# Mutational analysis of a minibinder against a bacterial diphosphokinase

The target was 2-amino-4-hydroxy-6-hydroxymethyldihydropteridine diphosphokinase from an Oscillospiraceae bacterium.

Target sequence: MMKAIVSLGANLGEREAALNTALRLLDALPATRLLRVSSMYETEAVGVPDSQPDYLNCVAEVESRFSPEMLLGMCLGIETSLGRTRPGEKSPRLIDIDLLLCADESGEMIRHDSWELILPHPRMHERLFVLAPLKELFPDESVFGMDFSVAFSECSGQRIKPL

Starting binder sequence: MTLTLEDIEVDNRKGPFRLFIGVVDADDPDTILLQEIIQFDDVKAGDRVNATRTLDVPKGSRVLAMASNGELVADEIVQ

Co-folded model of the target and the binder:
């Protein structure tokens, strides 16, 4: 089975309930199983005014027989089932699920570069709300052979706390 | 079976629009019988697309199809 690391975030409504529901739906996907989940972390919204709601974020490790692109499609379905967006509005999202990293059955990191899916995720190195929960699951600061210790240390100016 | 996906709205997005099709075994949901991605390159937001696929899979198999906009466009049991 392929392994994948996903990031889940919510900043509106019942944030913890939304994350828990998304995790349950992720574990319920065909040919897919949730392996581990980080604690939830509360973070300030990056690059937005202080008046925006704070995010809750977690990171999950899953295994799946689906390809990375198919898993992305299934994650898009989960977002929609939780009322991700209303047509024609740029409203804040109820939940975001991002595919960060994949490893093949041999444990080798999968690199992918398409318009809808870039692996490793191109912005994960800038985001403490990804790197802090990721370090909880991977205390050695390495995931699928990718060292993130420098990136983690460079995010020290961002504010985060465990929920 | 013949899977027919009709009248799917392309969302307001940039890049290709995709349909993600997965078929899993009826008795073992850990067994993927088929996975296929259909890409539409020359579409724009508001366009509507159709797709038809002949799937060589057993009766009772579960067919799932998702669109790039996150819409579940099929969740069917092969008759």
């Amino acid at each position: 089975m392929m392994k994948a690391i996903v990031s889940l975030g919510a900043n509106l409504g019942e944030r913890e309930a939304a994350l828990n529901t998304a995790l349950r739906l992720l574990d319920a996907l065909p040919a897919t199983r949730l392996l581990r989940v980080s604690s939830m972390y509360e973070t300030e919204a990056v690059g937005v005014p202080d008046s925006q709601p704070d995010y809750l974020n977690c990171v999950a490790e899953v295994e799946s027989r689906f390809s990375p692109e198919m898993l992305l499609g299934m994650c898009l379905g989960i977002e929609t089932s939780l009322g991700r967006t209303r047509p024609g509005e740029k409203s804040p999202r109820l939940i975001d699920i991002d595919l960060l990293l994949c490893a093949d059955e041999s444990g080798e990191m999968i690199r992918h570069d398409s318009w809808e899916l870039i692996l490793p995720h191109p912005r994960m190195h800038e985001r403490l709300f990804v790197l802090a929960p990721l370090k909880e699951l991977f205390p050695d600061e390495s995931v699928f052979g990718m060292d993130f210790s420098v990136a983690f240390s460079e995010c020290s100016g961002q504010r985060i706390k465990p929920l | 079976m013949t899977l027919t996906l009709e009248d799917i709205e392309v969302d307001n997005r940039k890049g290709p629009f995709r349909l993600f099709i997965g078929v899993v075994d009826a008795d073992d949901p850990d067994t993927i019988l088929l996975q296929e991605i259909i890409q539409f390159d020359d579409v724009k937001a508001g366009d509507r697309v159709n797709a038809t696929r002949t799937l060589d899979v057993p009766k009772g198999s579960r067919v799932l199809a998702m669109a790039s906009n996150g819409e579940l466009v099929a969740d069917e049991i092969v008759q």

All complexes were modeled, and the binding outcomes drawn from them were predicted rather than measured.

## D30N/A67E

In the starting binder, which served as the initial reference, loop residue D30 formed a backbone hydrogen bond with target R65, while A67 in strand 5 had no consistent target contact. D30N/A67E was predicted to destabilize the complex and was discarded. The mutant could not be placed reliably on the target, leaving the cause unresolved.

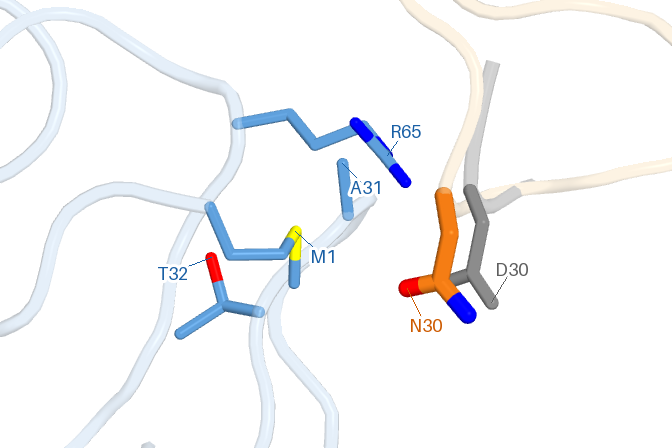
D30N near target A31, T32 and R65, with the old side chain in gray, the new one in orange and target residues in blue. In every panel, a dashed line is a polar contact in that particular model; the text counts only contacts that most of the models share.

## Q35H/E36D

Q35H/E36D altered strand 3, where binder Q35 lay against target F66 and M70 and hydrogen-bonded to S67, and binder E36 only grazed target M70. Strong destabilization was predicted, and the reference was retained. No dependable binding geometry emerged. Histidine may have been unable to reproduce the glutamine's hydrogen bonds, but the two mutations were not separated.

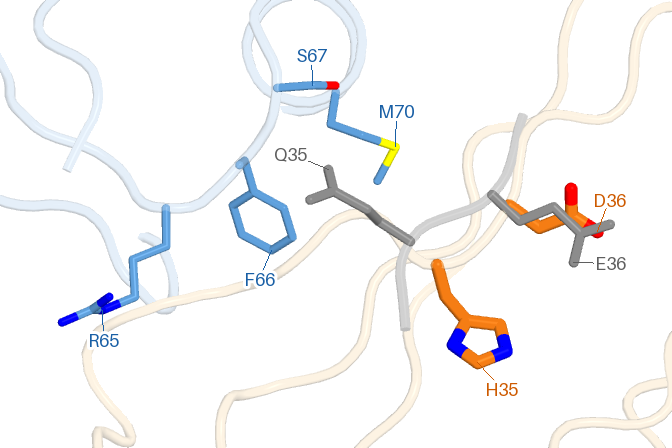
Q35H/E36D superimposed on the reference pose, with target R65, F66, S67 and M70.

## G22P

Binder G22 in strand 2 made only marginal contact with target F66 and M70. G22P was predicted to stabilize the complex greatly, and this mutant became the reference. The proline ring rested against target F66, M70 and M74. It probably covered a hydrophobic patch that glycine, lacking a side chain, had left unfilled.

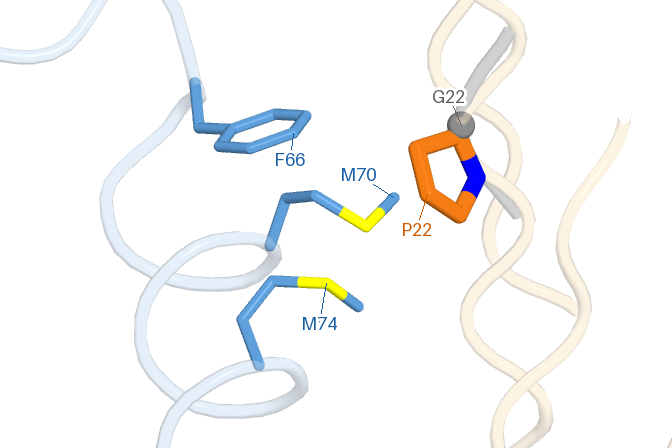
G22P beside target F66, M70 and M74.

## F20T/N50T

F20T/N50T replaced binder F20, which lay against target M70 and G73 from strand 2, and binder N50, which had no persistent contact from strand 4. The pair was predicted to destabilize the complex markedly and was dropped. Binder T20 reached the same target residues, and T50 stayed clear of the interface. Threonine likely buried less of the target helix than the aromatic ring had, although N50T may also have contributed.

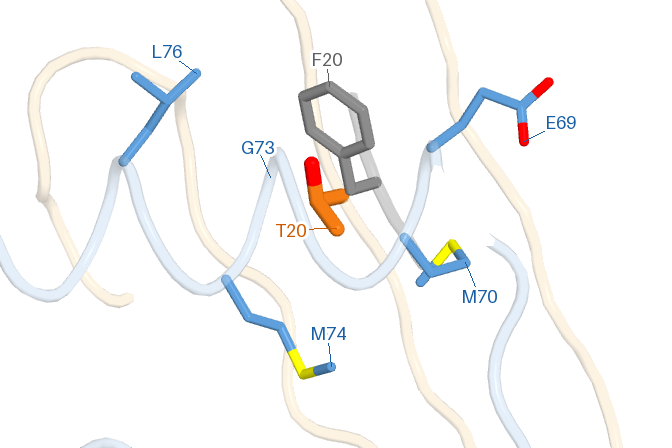
F20T with target E69, M70, G73, M74 and L76.

## K14G

Binder loop residue K14 contacted target L76 and formed a salt bridge with E79. K14G left the predicted stability essentially unchanged and was not adopted. The glycine merely brushed target W115. The lysine's interactions apparently offered little net benefit, as is common for flexible charged side chains.

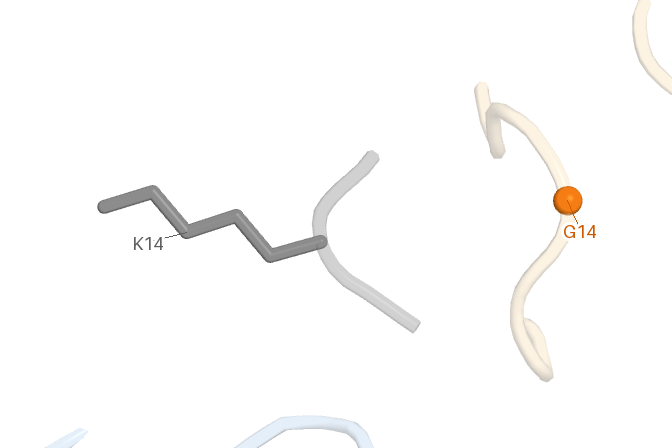
K14G with the old binder superimposed on the new pose and no target residue near enough to be drawn.

## Q35N

In the reference, binder Q35 hydrogen-bonded to the backbone of target R65 and S67 and leaned on F66 and M70. Q35N was predicted to destabilize the complex severely, so glutamine was kept. Of these interactions, asparagine preserved only the contact with target F66. Being one methylene shorter, it probably could not deliver its amide to the target backbone.

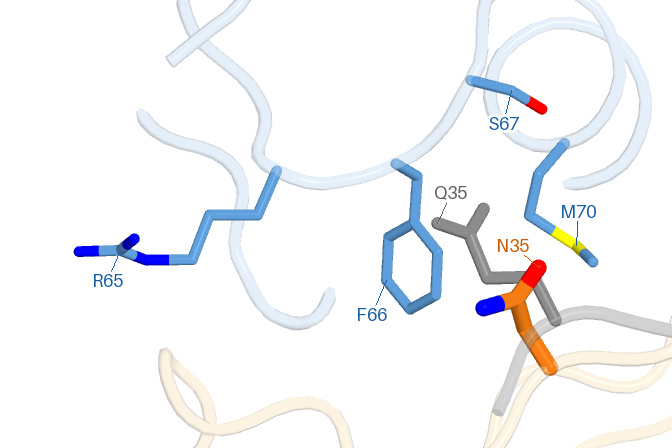
Q35N facing target R65, F66, S67 and M70.

## P16I/R18I

Binder P16, in a loop, and R18, in strand 2, both touched target E116, with which the arginine formed a salt bridge. For P16I/R18I, the prediction was a large destabilization, and the mutant was set aside. Its position on the target was uncertain. Loss of the charge pair was a plausible cause, but so was loss of the proline's restraint on the loop.

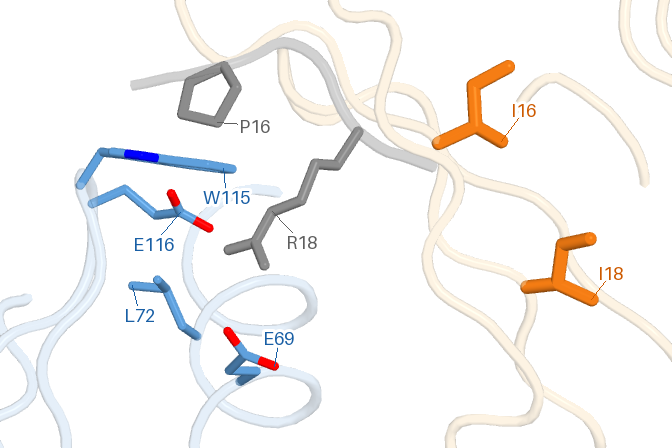
P16I/R18I superimposed on the reference pose, with target E69, L72, W115 and E116.

## P29A/E36Y

P29A/E36Y changed binder loop residue P29, whose backbone hydrogen-bonded to that of target A31, and binder E36, which skimmed target M70. It was predicted to destabilize the complex substantially and was not retained. The alanine kept the hydrogen bond and added contact with target P30, while the tyrosine remained peripheral. These local contacts did not explain the result. Elsewhere, binder Q35 lost its bond to target R65, and binder M66 its contact with target G77.

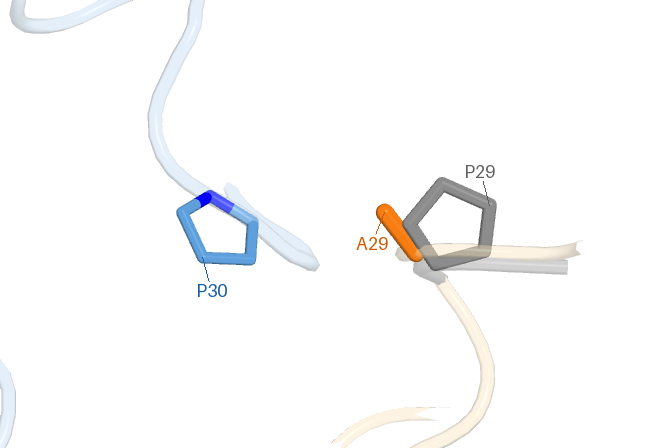
P29A next to target P30.

## S68F

Binder loop residue S68 made glancing contact with target L76. A large destabilization of the complex was predicted for S68F, and serine remained. The phenylalanine settled against target L76, but binder Q35 and M66 again lost their respective links to target R65 and G77. The bulky ring may have gained its contact by shifting the binder as a whole.

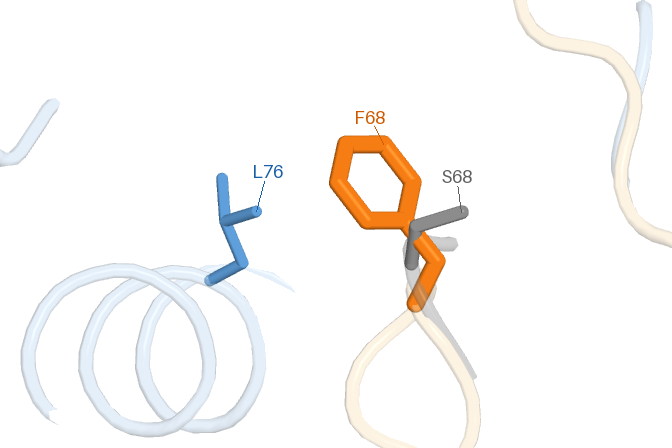
S68F next to target L76.

## K14D/I37D

K14D/I37D replaced binder K14, which engaged target L76 and E79, and binder I37, which rested on target E69 from strand 3. The mutant was predicted to destabilize the complex strongly and was rejected. Binder D14 scarcely reached target W115, binder D37 had no steady partner, and binder P22 lost contact with target M74. Repulsion from the acidic target residues E69 and E79 was a likely factor, though neither aspartate was tested alone.

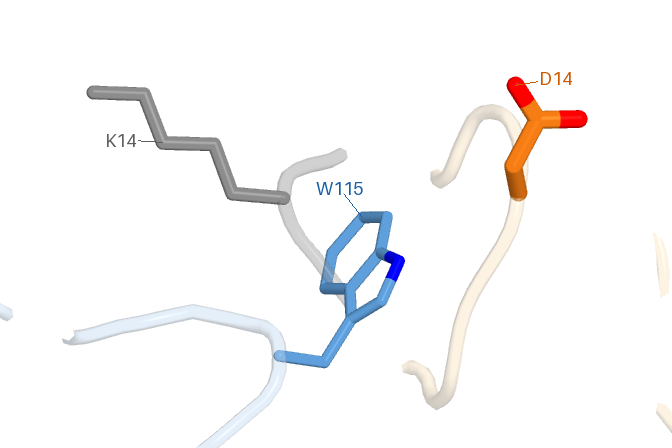
K14D near target W115, with the old binder superimposed on the new pose.

## F20V/Q35A

Binder F20 covered target M70 and G73, while binder Q35 bonded to the target backbone at R65 and S67 and contacted F66 and M70. F20V/Q35A was predicted to destabilize the complex greatly, leaving the reference in place. Valine kept the phenylalanine's partners, whereas alanine touched only target F66. Binder N69 also lost its backbone hydrogen bond with target T80. Both truncations plausibly mattered, through reduced burial and missing hydrogen bonds.

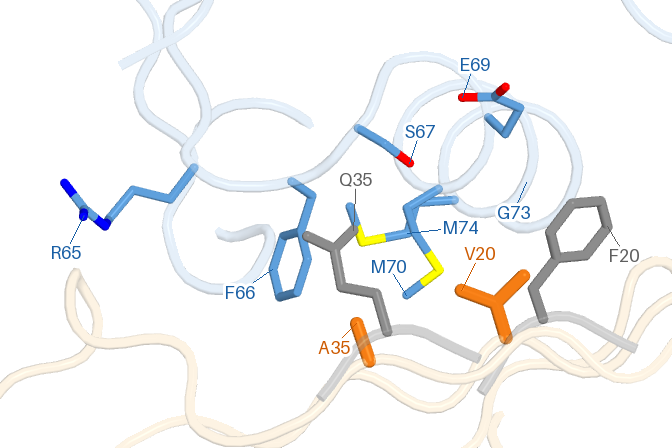
F20V/Q35A with target R65, F66, S67, M70 and G73.

## P22H

Binder P22 occupied the patch formed by target F66, M70 and M74. P22H was predicted to destabilize the complex sharply, and proline was retained. The mutant had no reliable placement from which to read contacts. Histidine was presumably too large or too polar for a site that had favored proline over glycine.

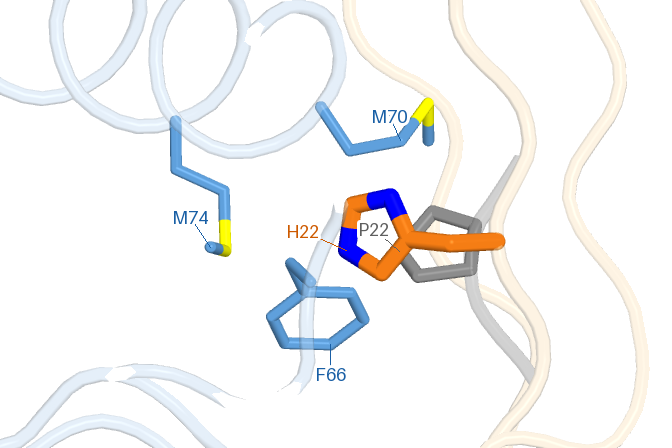
P22H beside target F66, M70 and M74.

## G70L

Binder loop residue G70 lightly touched target L76, G77 and T80. With G70L, the complex was predicted to be much less stable, and the mutation was discarded. Leucine lay against target L76, but the neighboring binder N69 lost its backbone hydrogen bond with target T80, among other losses. The loop may have needed glycine's small size or conformational freedom to approach the helix.

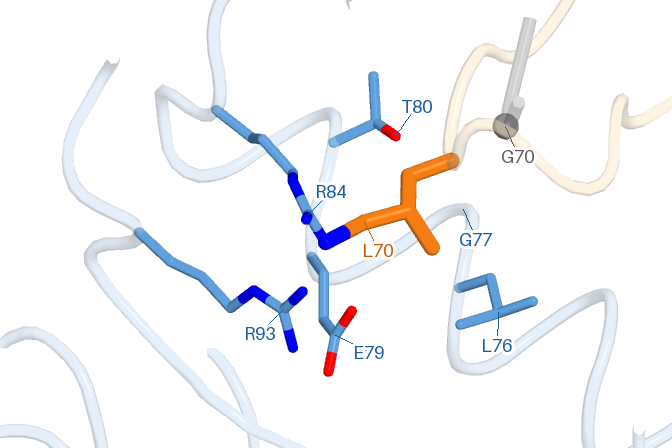
G70L with target L76, G77, E79 and T80.

## E71K

E71K reversed the charge of a binder loop residue that had no sustained target contact. It was predicted neither to stabilize nor to destabilize the complex appreciably, and the reference stood. The lysine only grazed target T80, suggesting that this position was too peripheral for its charge to matter.

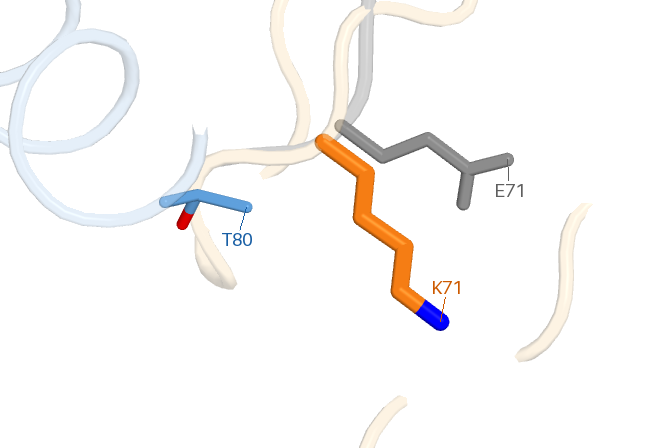
E71K near target T80.

## I37K

Binder I37 rested against target E69. I37K was predicted to destabilize the complex heavily and was not carried forward. This occurred although the lysine formed salt bridges with target E69 and E116, so the new contacts did not account for the outcome. The cost of desolvating a charge may have outweighed the pairing, which would also fit the earlier mutant containing I37D.

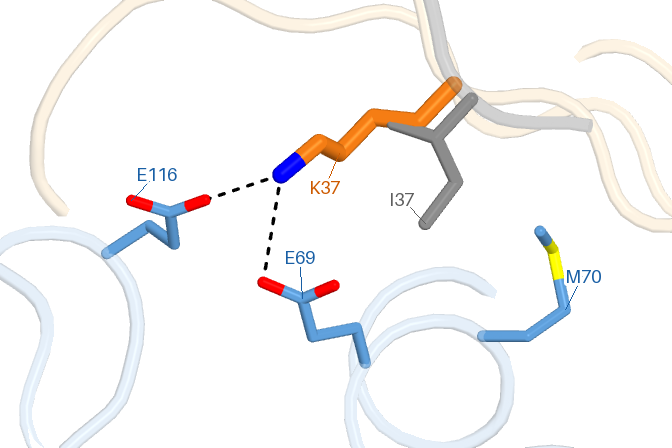
I37K with target E69, M70 and E116.

## K14G/I32V

K14G/I32V removed the binder lysine that engaged target L76 and E79 and shortened binder loop residue I32, which contacted target A31, R65 and F66. The combination was predicted to stabilize the complex and became the reference. Binder V32 retained target R65 and F66, binder G14 formed a backbone hydrogen bond with target W115, and binder V24 gained contact with target F66.

Because K14G alone had been neutral, the gain probably depended on I32V, perhaps through a better fit around target F66, although the mutations may have cooperated. Binder P22, Q35 and M66 lost their respective links to target M74, R65 and G77, so such losses alone were unlikely to explain the earlier destabilizations.

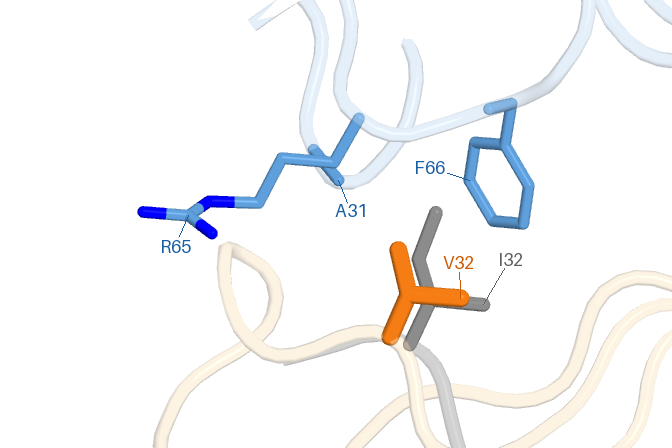
I32V with target A31, R65 and F66.

## V24I

In the new reference, binder V24 in strand 2 touched target P30 and F66. V24I was predicted to stabilize the complex further, and the mutant replaced the reference. Isoleucine kept both partners, and binder P22 regained target M74. Binder Q35 recovered its bond to the target R65 backbone and gained contact with M70, while losing a hydrogen bond to S67. The additional carbon likely filled the nonpolar site more completely.

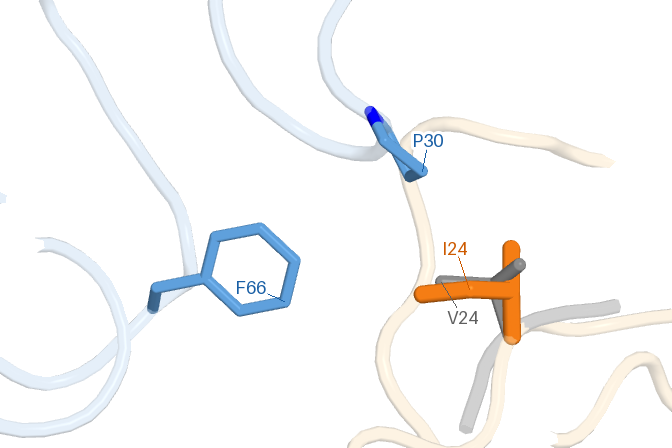
V24I beside target P30 and F66.

## I24F/E36L

Binder I24 lay against target P30 and F66, and binder E36 had minimal contact with target M70. Destabilization of the complex was predicted for I24F/E36L, and neither mutation was kept. Phenylalanine contacted target P30 but no longer F66, and leucine remained marginal, while binder P29 gained contact with target P30. The aromatic ring may have fitted less well than isoleucine, but an effect of E36L could not be excluded.

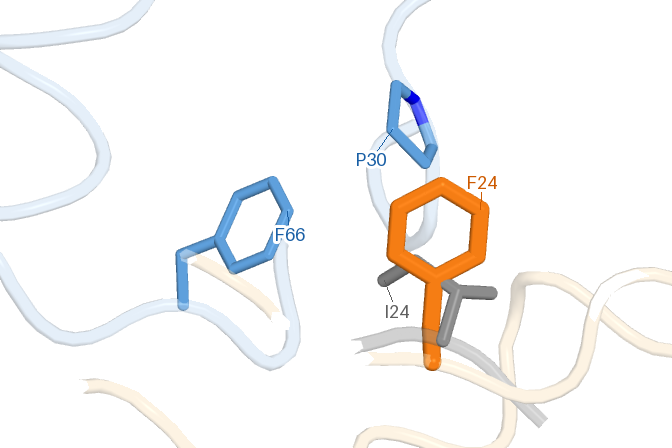
I24F beside target P30 and F66.

## K14G/G22P/I32V/V24I

The best design overall carried K14G/G22P/I32V/V24I and was predicted to form a far more stable complex than the starting binder, with a confidently modeled interface.

Final binder sequence: MTLTLEDIEVDNRGGPFRLFIPVIDADDPDTVLLQEIIQFDDVKAGDRVNATRTLDVPKGSRVLAMASNGELVADEIVQ

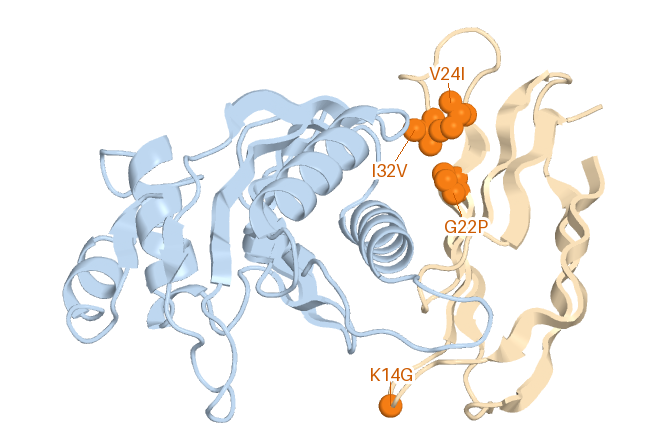
The final complex, with the target in pale blue, the binder in pale orange and side chains that differ from the start as orange spheres.

The predictions favored a closely fitted nonpolar face on binder strand 2. This comprised aromatic F20 over target M70 and G73, compact binder P22 against target F66, M70 and M74, and branched binder I24 against target P30 and F66. Nearby, they favored valine at binder position 32, tested only with glycine at 14. In strand 3, they preferred a glutamine at 35, long enough to reach the target backbone at R65 and S67, and an uncharged isoleucine at binder position 37.

Polar contacts bordered this face in the final model. Binder R18 paired with target E69 and E116, binder D11 with target K90, and binder D30 with target R33, although none of these salt bridges was tested in isolation. Binder G14, P29 and N69 made backbone hydrogen bonds with target W115, A31 and T80, respectively.

On the binder, the predictions argued against shortening Q35, placing histidine at 22, introducing charge at 37, or adding bulk at loop positions 68 and 70, even when this created a new contact. Double mutants also suggested, less directly, that a binder should keep the aromatic ring at 20 and the arginine at 18, and avoid phenylalanine at 24.